The binder covers a patch of a Bacillota cytidine deaminase that runs from the N-terminal helix, across several strands and the loops joining them, to the end of a second helix. This surface mixes exposed hydrophobic side chains with many charged ones, mostly acidic. The binder is an antibody Fv, numbered sequentially along its heavy and light chains rather than by an antibody scheme. All structures and effects on binding described here are computed, and none has been measured.

Target: MATTELIDLAVQASKNAYVPYSHFPIGAVLVAKDGRVFTGVNVENASFGLTNCGERTAIFKAVSEGALDFEELIVYGETEKPISPCGACRQVMAEFFAEDLKVTLVAKDKSTVVMTVKELLPYSFTDLT

Starting design: VH: EVQLVESGGGLVQPGGSLRLSCAASGYTSSLATLNWVRQAPGKGLEWVGMIFSYSDTTRYNQKFKDRFTISVDKSKNTLYLQMNSLRAEDTAVYYCARTIPIDPSPFKSYWGQGTLVTVSS VL: DIQMTQSPSSLSASVGDRVTITCRASKTVFKNLAWYQQKPGKAPKLLIYSASNLESGVPSRFSGSGSGTDFTLTISSLQPEDFATYYCQQLLDTPYTFGQGTKVEIK

Structure prediction before any mutation:
Amino acid sequence: MATTELIDLAVQASKNAYVPYSHFPIGAVLVAKDGRVFTGVNVENASFGLTNCGERTAIFKAVSEGALDFEELIVYGETEKPISPCGACRQVMAEFFAEDLKVTLVAKDKSTVVMTVKELLPYSFTDLT
Amino acid sequence: EVQLVESGGGLVQPGGSLRLSCAASGYTSSLATLNWVRQAPGKGLEWVGMIFSYSDTTRYNQKFKDRFTISVDKSKNTLYLQMNSLRAEDTAVYYCARTIPIDPSPFKSYWGQGTLVTVSS
Amino acid sequence: DIQMTQSPSSLSASVGDRVTITCRASKTVFKNLAWYQQKPGKAPKLLIYSASNLESGVPSRFSGSGSGTDFTLTISSLQPEDFATYYCQQLLDTPYTFGQGTKVEIK
Repeated sequence: MATTELIDLAVQASKNAYVPYSHFPIGAVLVAKDGRVFTGVNVENASFGLTNCGERTAIFKAVSEGALDFEELIVYGETEKPISPCGACRQVMAEFFAEDLKVTLVAKDKSTVVMTVKELLPYSFTDLT
Repeated sequence: EVQLVESGGGLVQPGGSLRLSCAASGYTSSLATLNWVRQAPGKGLEWVGMIFSYSDTTRYNQKFKDRFTISVDKSKNTLYLQMNSLRAEDTAVYYCARTIPIDPSPFKSYWGQGTLVTVSS
Repeated sequence: DIQMTQSPSSLSASVGDRVTITCRASKTVFKNLAWYQQKPGKAPKLLIYSASNLESGVPSRFSGSGSGTDFTLTISSLQPEDFATYYCQQLLDTPYTFGQGTKVEIK
């Protein structure tokens, strides 16, 4: 279960989201096994397909800074129920995360659902043998 | 304000054991990385190892792998270094250091004043 | 292990001089590099984190630059309290190795 400190960090990160179209800020917190912590927010575009999710923002930031070994992902959204990552974010998670990595999905009342990467993307497209 | 105080240093014979403590006071974070760093007299800094307090993941400089063990007692906010099979070359000041790396926040690094370990017959 | 090589090992300078210390990593550490100051009998003090970010309370005459393998600590106008030993440390991958140190002495 994600700590209150990690959830609060995701909530604070979400305040920096660029969401002029949906008005639904997302904050993500990615914890690396070496103790580095990366935040991400959704950055929307008028061309909807060019929008970048908060989860992907955090992951791409971490990878671009040399972090490849992760402990946990927290995703906060100002939603009534814990948010559901989109398919593109689930595929990016499958690329960079161990199948058993815990993803904590947090609603606006701070209620949570915890899922593994495998549960989020069963039968993933990561084995090209 | 975070304060770190090392203790448990002293004189020990070769082959002996010693447990160092690092008590933290003030602000604490579950995301802290807790490090041991040593400095032999007149020499530079040498990283010994760390524990990520959130997950209890430990990492060691391989030269100490089988002799030194890092642990934390979260209820006492205290970091430990168990040193076994001590050698003369382990004579050093041992520092504990706490870092809280939170992106995009500033990287915070807090150091204790050190405790001297002397390994001598 | 990632090797960290500082240059020079020591230098002599006068108050007011511009001082430059370099640190080279044996492989890219991206911007995962810190600079420390240590005075005799004291614990190291963080100056620069993430290669270029100044720690709170550190005078603005200190600056850091670089990424990848080559890093520089600059003191724009050396002050009497800046005579110390300076260390770089890579923070990408364990063991989190230090450079061998650079002693800055009064000329």

In the starting model, heavy CDR-H1 meets target Glu5 and Leu6, CDR-H2 reaches target Val31 and Glu72, and CDR-H3 runs along the strand containing target Val37. The light chain covers target Arg36, Glu65 and Gly66. Each round is compared with the baseline, the best design so far.

The first round combines heavy Ser55Tyr with light Tyr96Asn. The serine rests against target Glu71, while the tyrosine only grazes target Asp34. The pair comes out far behind in the prediction, with no reliable pose from which to read contacts. A ring may crowd the serine's site, or asparagine may leave a gap near Asp34, but the effects cannot be separated.

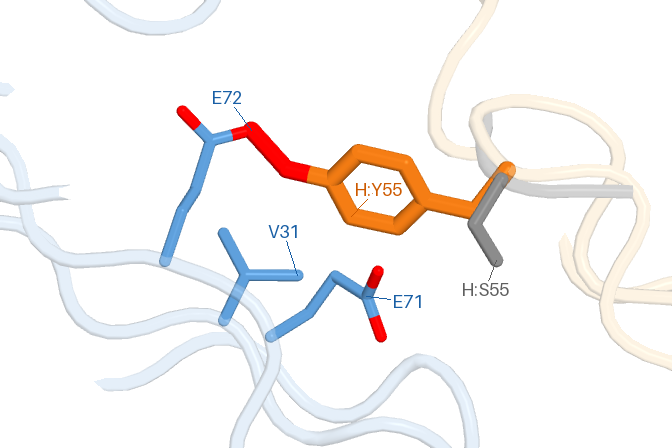
Heavy Ser55Tyr is shown near target Val31, Glu71 and Glu72, with the old side chain gray, the new one orange and target residues blue. In every panel, a dashed line is a polar contact in that particular model; the description keeps to bonds found in a majority of the models.

Heavy Ser29Thr changes a CDR-H1 residue that hydrogen-bonds to target Glu5. The modelled interface deteriorates sharply, and the binder is no longer placed with confidence. Threonine keeps the hydroxyl, so the known contact does not explain a loss this large. Its branch next to the backbone may disturb the loop.

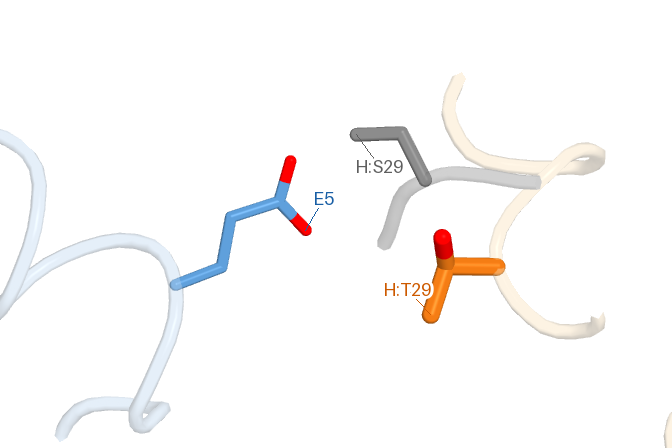
Heavy Ser29Thr, laid onto the earlier pose, appears beside target Glu5.

Next comes heavy Leu31Phe, at a residue that lies against target Glu5 and Leu6 on the first helix. This variant falls far behind in the prediction and has no dependable pose. Both side chains are hydrophobic, which suggests that the site selects for leucine's size and shape over a larger, rigid ring.

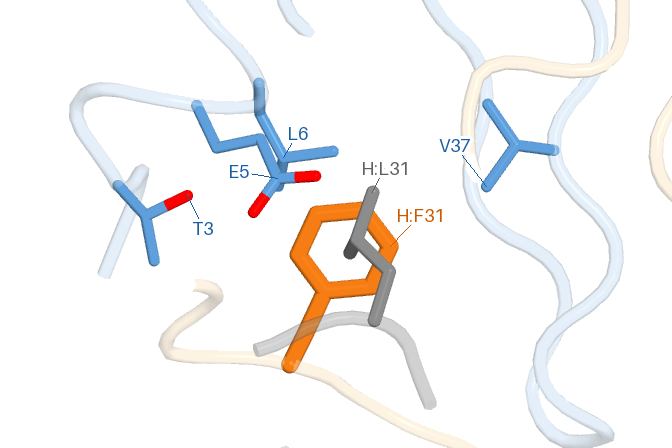
Heavy Leu31Phe is shown with target Thr3, Glu5, Leu6 and Val37.

Light Tyr96Trp alters the CDR-L3 residue that makes only glancing contact with target Asp34. The modelled interface improves. Tryptophan packs against Asp34, probably because its larger ring system spans a gap that tyrosine leaves open. That would also fit the earlier asparagine result, although a second swap confounds it. Light Trp96 enters the baseline.

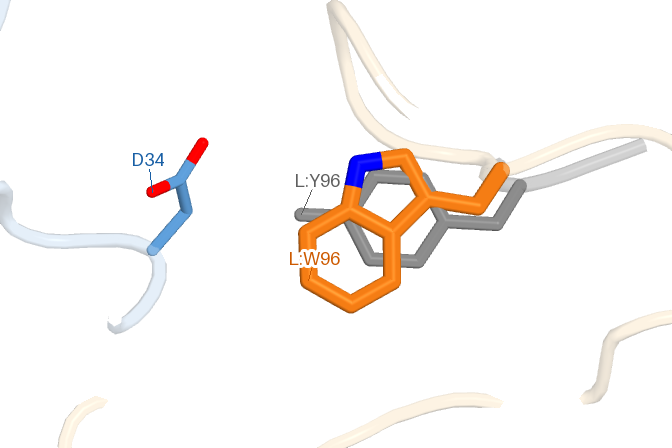
Light Tyr96Trp is shown next to target Asp34.

Heavy Ile102Val shortens a CDR-H3 side chain that sits against target Leu9 and Val37. It comes out behind in the prediction. Valine loses Leu9 and scarcely reaches Val37, while heavy Asp103 loses its backbone pairing with Val37 and its salt bridge to target Lys61. New packing by heavy Pro101, Ser105 and Phe107 does not compensate. Isoleucine's extra carbon seems both to fill a hydrophobic spot and to position its neighbor.

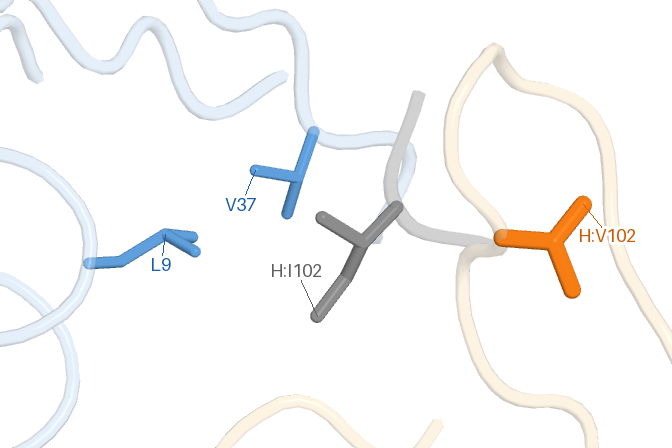
Heavy Ile102Val is shown with target Leu9 and Val37.

The following round pairs heavy Ser30Arg/Leu31Arg. Ser30 hydrogen-bonds to target Glu5 through both backbone and side chain, and Leu31 contacts Glu5 and Leu6. The modelled interface deteriorates severely, leaving no trustworthy pose. Although arginine complements glutamate in charge, these long side chains probably fit poorly so close to the helix. Neither swap can be blamed individually.

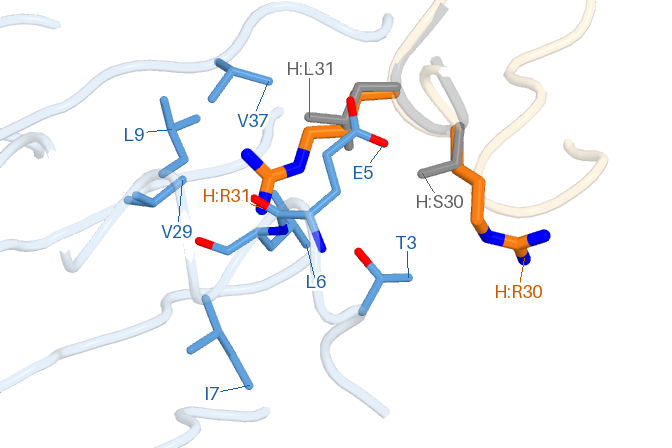
Heavy Ser30Arg/Leu31Arg is laid onto the earlier pose, with target residues including Glu5, Leu6, Leu9 and Val37.

Heavy Phe52Asn is tried together with light Leu91Phe. The CDR-H2 phenylalanine lies on target Val31 and Gly35, and the CDR-L3 leucine just brushes target Arg36. In the prediction, the combination finishes far behind, its placement uncertain. Asparagine would give up a broad hydrophobic face, but added bulk at light 91 could also contribute.

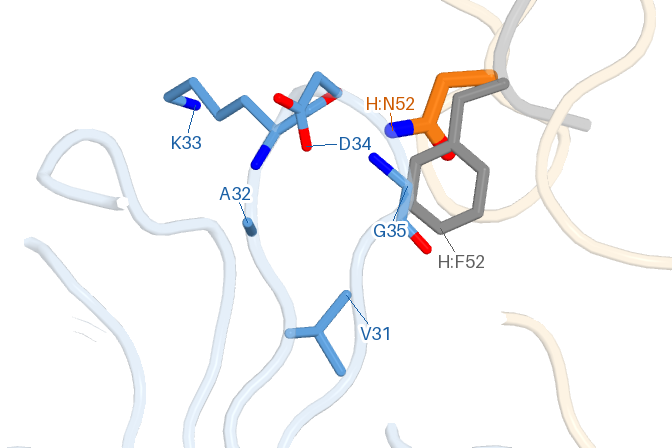
Heavy Phe52Asn is laid onto the earlier pose beside the target stretch from Val31 to Gly35.

Heavy Ser55Glu changes the serine that touches target Glu71. A large deterioration of the modelled interface follows, and no pose is convincing. Repulsion between the glutamates is a plausible cause. Since the variant with tyrosine here also fares badly, limited room may matter too.

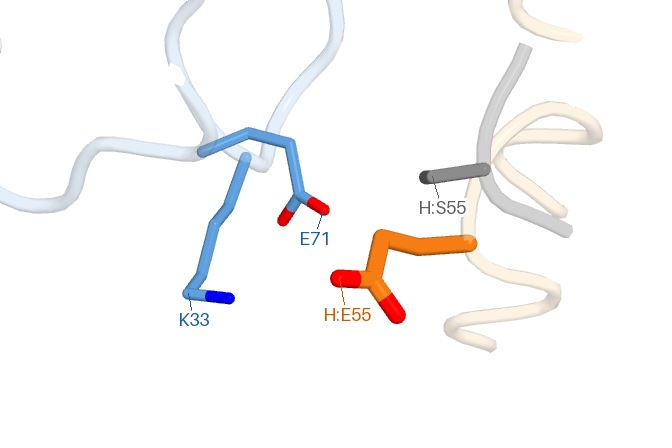
Heavy Ser55Glu is shown near target Lys33 and Glu71.

With heavy Leu31Tyr, the leucine against target Glu5 and Leu6 gives way to a ring bearing a hydroxyl. The prediction puts this far behind the baseline, without a settled pose. Phenylalanine, tyrosine and arginine are all larger than leucine, so a tight space beside the helix would account for every variant at this position.

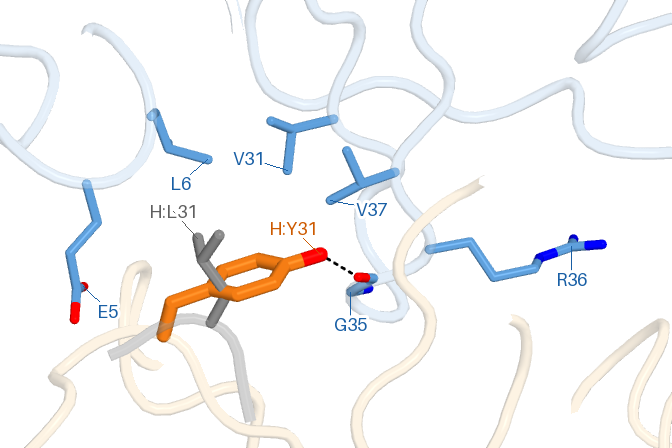
Heavy Leu31Tyr is shown with target residues including Glu5, Leu6, Val31 and Val37.

Heavy Phe52Arg, on its own, replaces the ring covering target Val31 and Gly35. The modelled interface deteriorates greatly, and the binder's position becomes unreliable. Glycine has no side chain, so it exposes a flat piece of backbone on which a ring can lie. Arginine and asparagine probably both make poor covers for this spot and the adjacent valine.

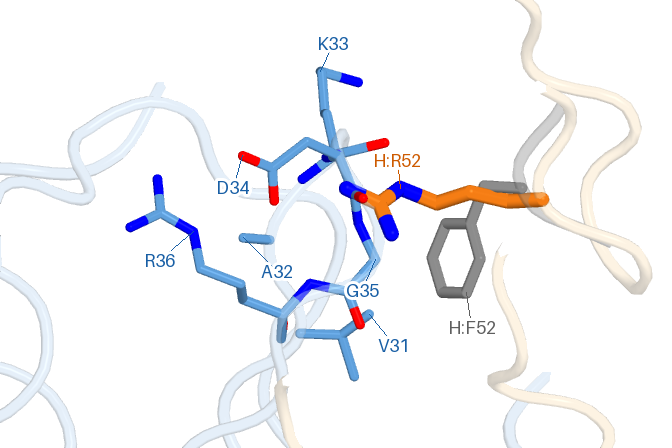
Heavy Phe52Arg is laid onto the earlier pose beside the target stretch from Val31 to Arg36.

Light Leu92His concerns a CDR-L3 residue that rests on target Gly66 and hydrogen-bonds through its backbone to target Arg36. This swap lands behind in the prediction. Histidine keeps the Gly66 contact but loses the bond to Arg36. Heavy Ile102 and Asp103 also lose their contacts with target Val37, despite new packing by heavy Pro101 and Phe107. The more polar ring may shift how both chains sit.

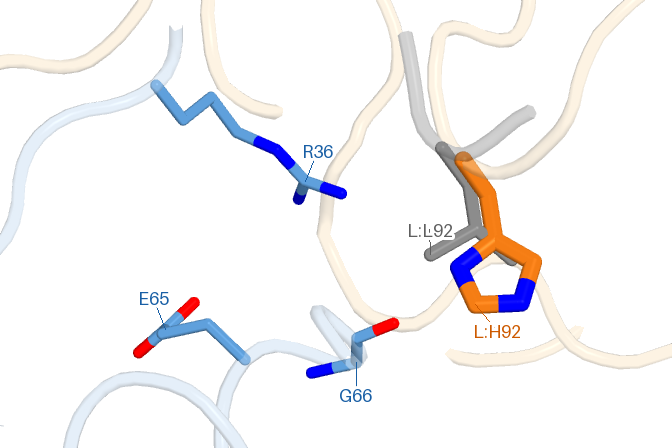
Light Leu92His is shown with target Arg36, Glu65 and Gly66.

Heavy Ser30Lys/Thr57Glu changes a serine hydrogen-bonded to target Glu5 and a CDR-H2 threonine at the fringe of target Lys33 and Glu71. The pair ends far behind in the prediction, with no credible pose. Lysine removes the short hydroxyl side chain, as arginine did, while glutamate brings negative charge toward Glu71. Either could be responsible.

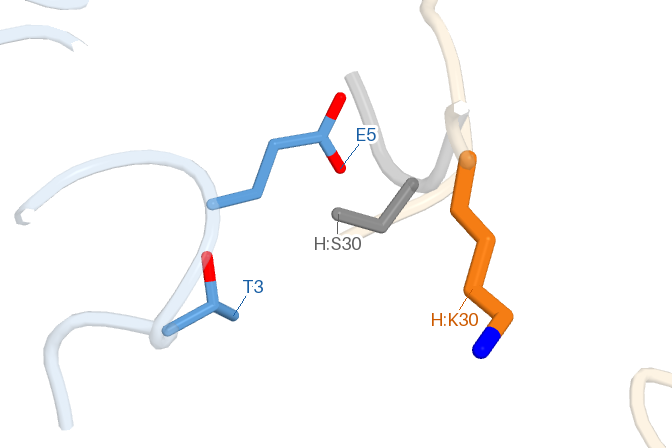
Heavy Ser30Lys, laid onto the earlier pose, appears with target Thr3 and Glu5.

Heavy Ser29Leu exchanges a hydroxyl bonded to target Glu5 for a hydrophobic side chain. The modelled interface deteriorates, though less than with threonine. Leucine makes no lasting target contact, and the backbone of heavy Ser30 loses its bond to Glu5. Serine appears to support the local loop geometry as well as bonding directly. The contacts do not explain why the larger leucine does less harm than threonine.

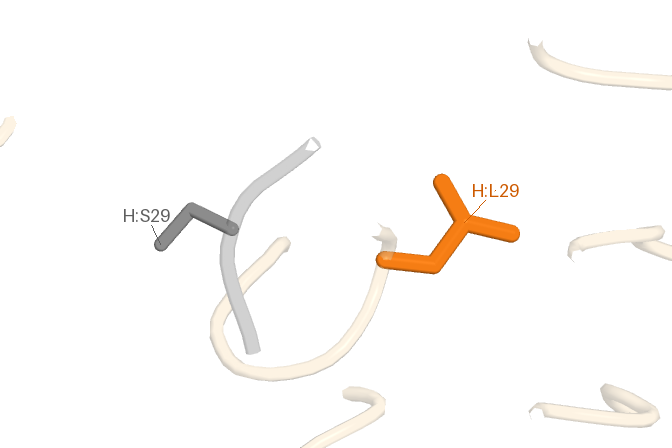
Heavy Ser29Leu is shown with the old binder laid onto the new pose and no target residue close enough to draw.

Heavy Pro101Asn changes a CDR-H3 residue that packs against target Gly35 and Arg36 and pairs backbone to backbone with target Val37. The variant comes out ahead in the prediction. Asparagine retains the Arg36 and Val37 contacts and gives up Gly35, so no new contact explains the gain. Removing proline's ring may let the loop settle more comfortably along the strand. Heavy Asn101 joins light Trp96 in the baseline.

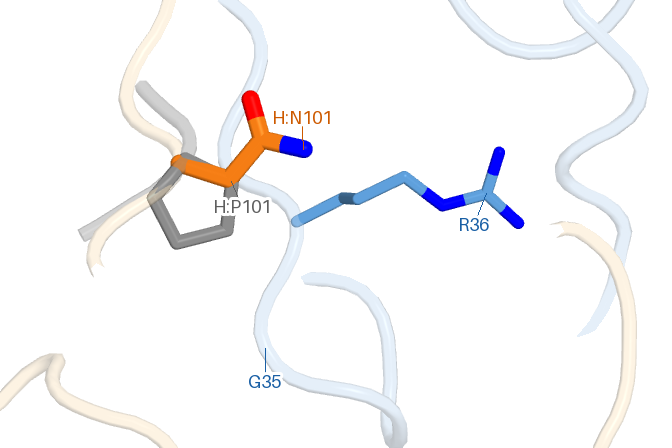
Heavy Pro101Asn is shown with target Gly35 and Arg36.

Heavy Tyr54Met replaces a CDR-H2 ring that contacts target Thr3, Leu6, Glu71 and Glu72 and hydrogen-bonds to Glu72. Here the modelled interface deteriorates. Methionine keeps Leu6 and reaches target Val31 but loses the rest, and heavy Asp103 rearranges its hydrogen bonding to target Thr39. Tyrosine likely suits this mixed site because its ring covers nonpolar atoms while its hydroxyl serves the carboxylate.

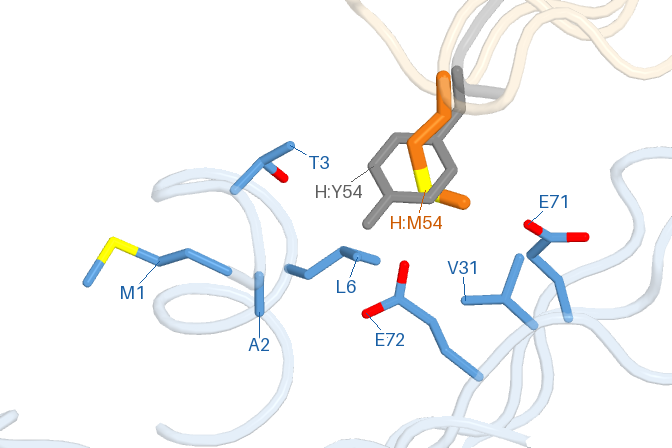
Heavy Tyr54Met is shown with target residues including Thr3, Leu6, Val31, Glu71 and Glu72.

Heavy Ser30Thr adds a methyl group to the serine whose backbone and side chain bond to target Glu5. It comes out about level in the prediction, so the baseline keeps serine. Threonine preserves the same hydrogen bonds. A small hydroxyl side chain seems sufficient here, consistent with the poor results for the pairs containing arginine or lysine.

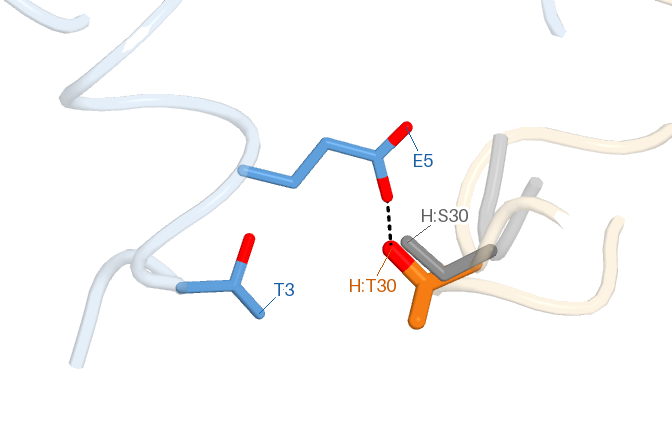
Heavy Ser30Thr is shown with target Thr3 and Glu5.

Heavy Pro104Thr is combined with light Glu55Asp. The CDR-H3 proline only skims target Thr39, and the CDR-L2 glutamate has no consistent target contact. Together they improve the modelled interface, and both enter the baseline. Neither new residue touches the target more than its predecessor, but heavy Asp103 gains packing against Thr39. A subtle adjustment of CDR-H3 is plausible, though neither swap can be credited alone.

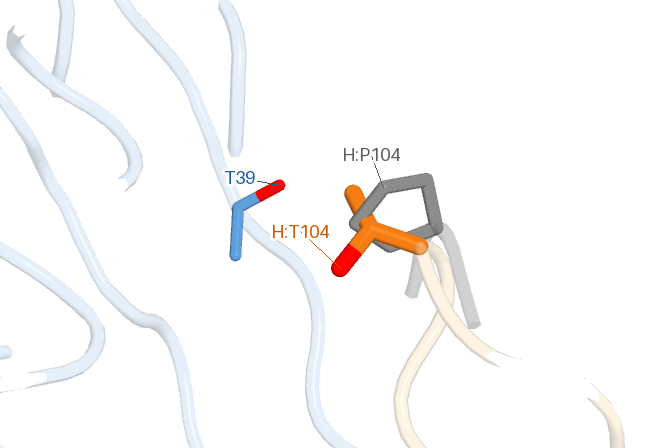
Heavy Pro104Thr is shown beside target Thr39.

The best design overall carries heavy Pro101Asn/Pro104Thr and light Glu55Asp/Tyr96Trp. It comes out far ahead of the starting design in the prediction, with a confidently modelled interface.

Final design: VH: EVQLVESGGGLVQPGGSLRLSCAASGYTSSLATLNWVRQAPGKGLEWVGMIFSYSDTTRYNQKFKDRFTISVDKSKNTLYLQMNSLRAEDTAVYYCARTINIDTSPFKSYWGQGTLVTVSS VL: DIQMTQSPSSLSASVGDRVTITCRASKTVFKNLAWYQQKPGKAPKLLIYSASNLDSGVPSRFSGSGSGTDFTLTISSLQPEDFATYYCQQLLDTPWTFGQGTKVEIK

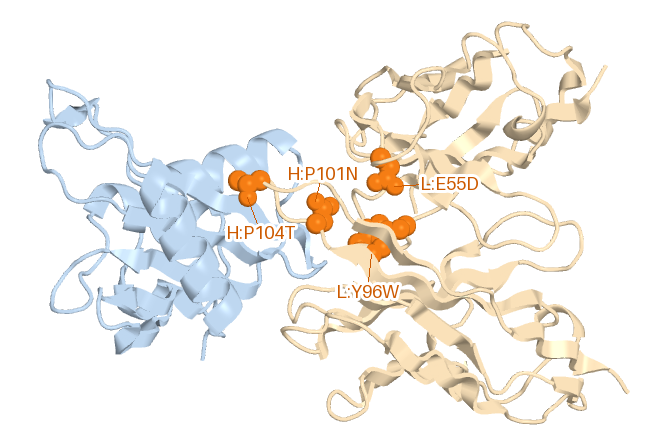
The final complex shows the target in pale blue, the binder in pale orange and the side chains that differ from the start as orange spheres.

On the target's first helix, the predictions favor serine at heavy 29 and serine or threonine at heavy 30 to hydrogen-bond with Glu5, and leucine at heavy 31 against Leu6. In CDR-H2, they favor phenylalanine at heavy 52 over target Val31 and Gly35, tyrosine at heavy 54 to reach target Glu72, and a small neutral residue at heavy 55 beside target Glu71.

Along the central target strand, the predictions favor asparagine over proline at heavy 101 and isoleucine at heavy 102 against Leu9 and Val37. Heavy Asp103 is never swapped, but its bonds to target Val37, Thr39 and Lys61 look worth preserving. Target Asp34 is best served by a large ring at light 96, and the final model also has heavy Thr33 and Met50 contacting it, with heavy Arg59 forming a salt bridge to target Asp69. Light Phe30, Asn32 and Leu92 cover the region around target Arg36, Glu65 and Gly66, with leucine preferred to histidine at light 92.

The predictions argue against replacing heavy Ser29, enlarging heavy 31, shortening heavy 102, removing the rings at heavy 52 and 54, or putting an acid at heavy 55. Despite the acidic surface, no variant that adds arginine or lysine helps. What they favor is keeping the close-fitting heavy CDR-H1 and CDR-H2 contacts, filling the space beside target Asp34, and tuning CDR-H3 on either side of Ile102 and Asp103.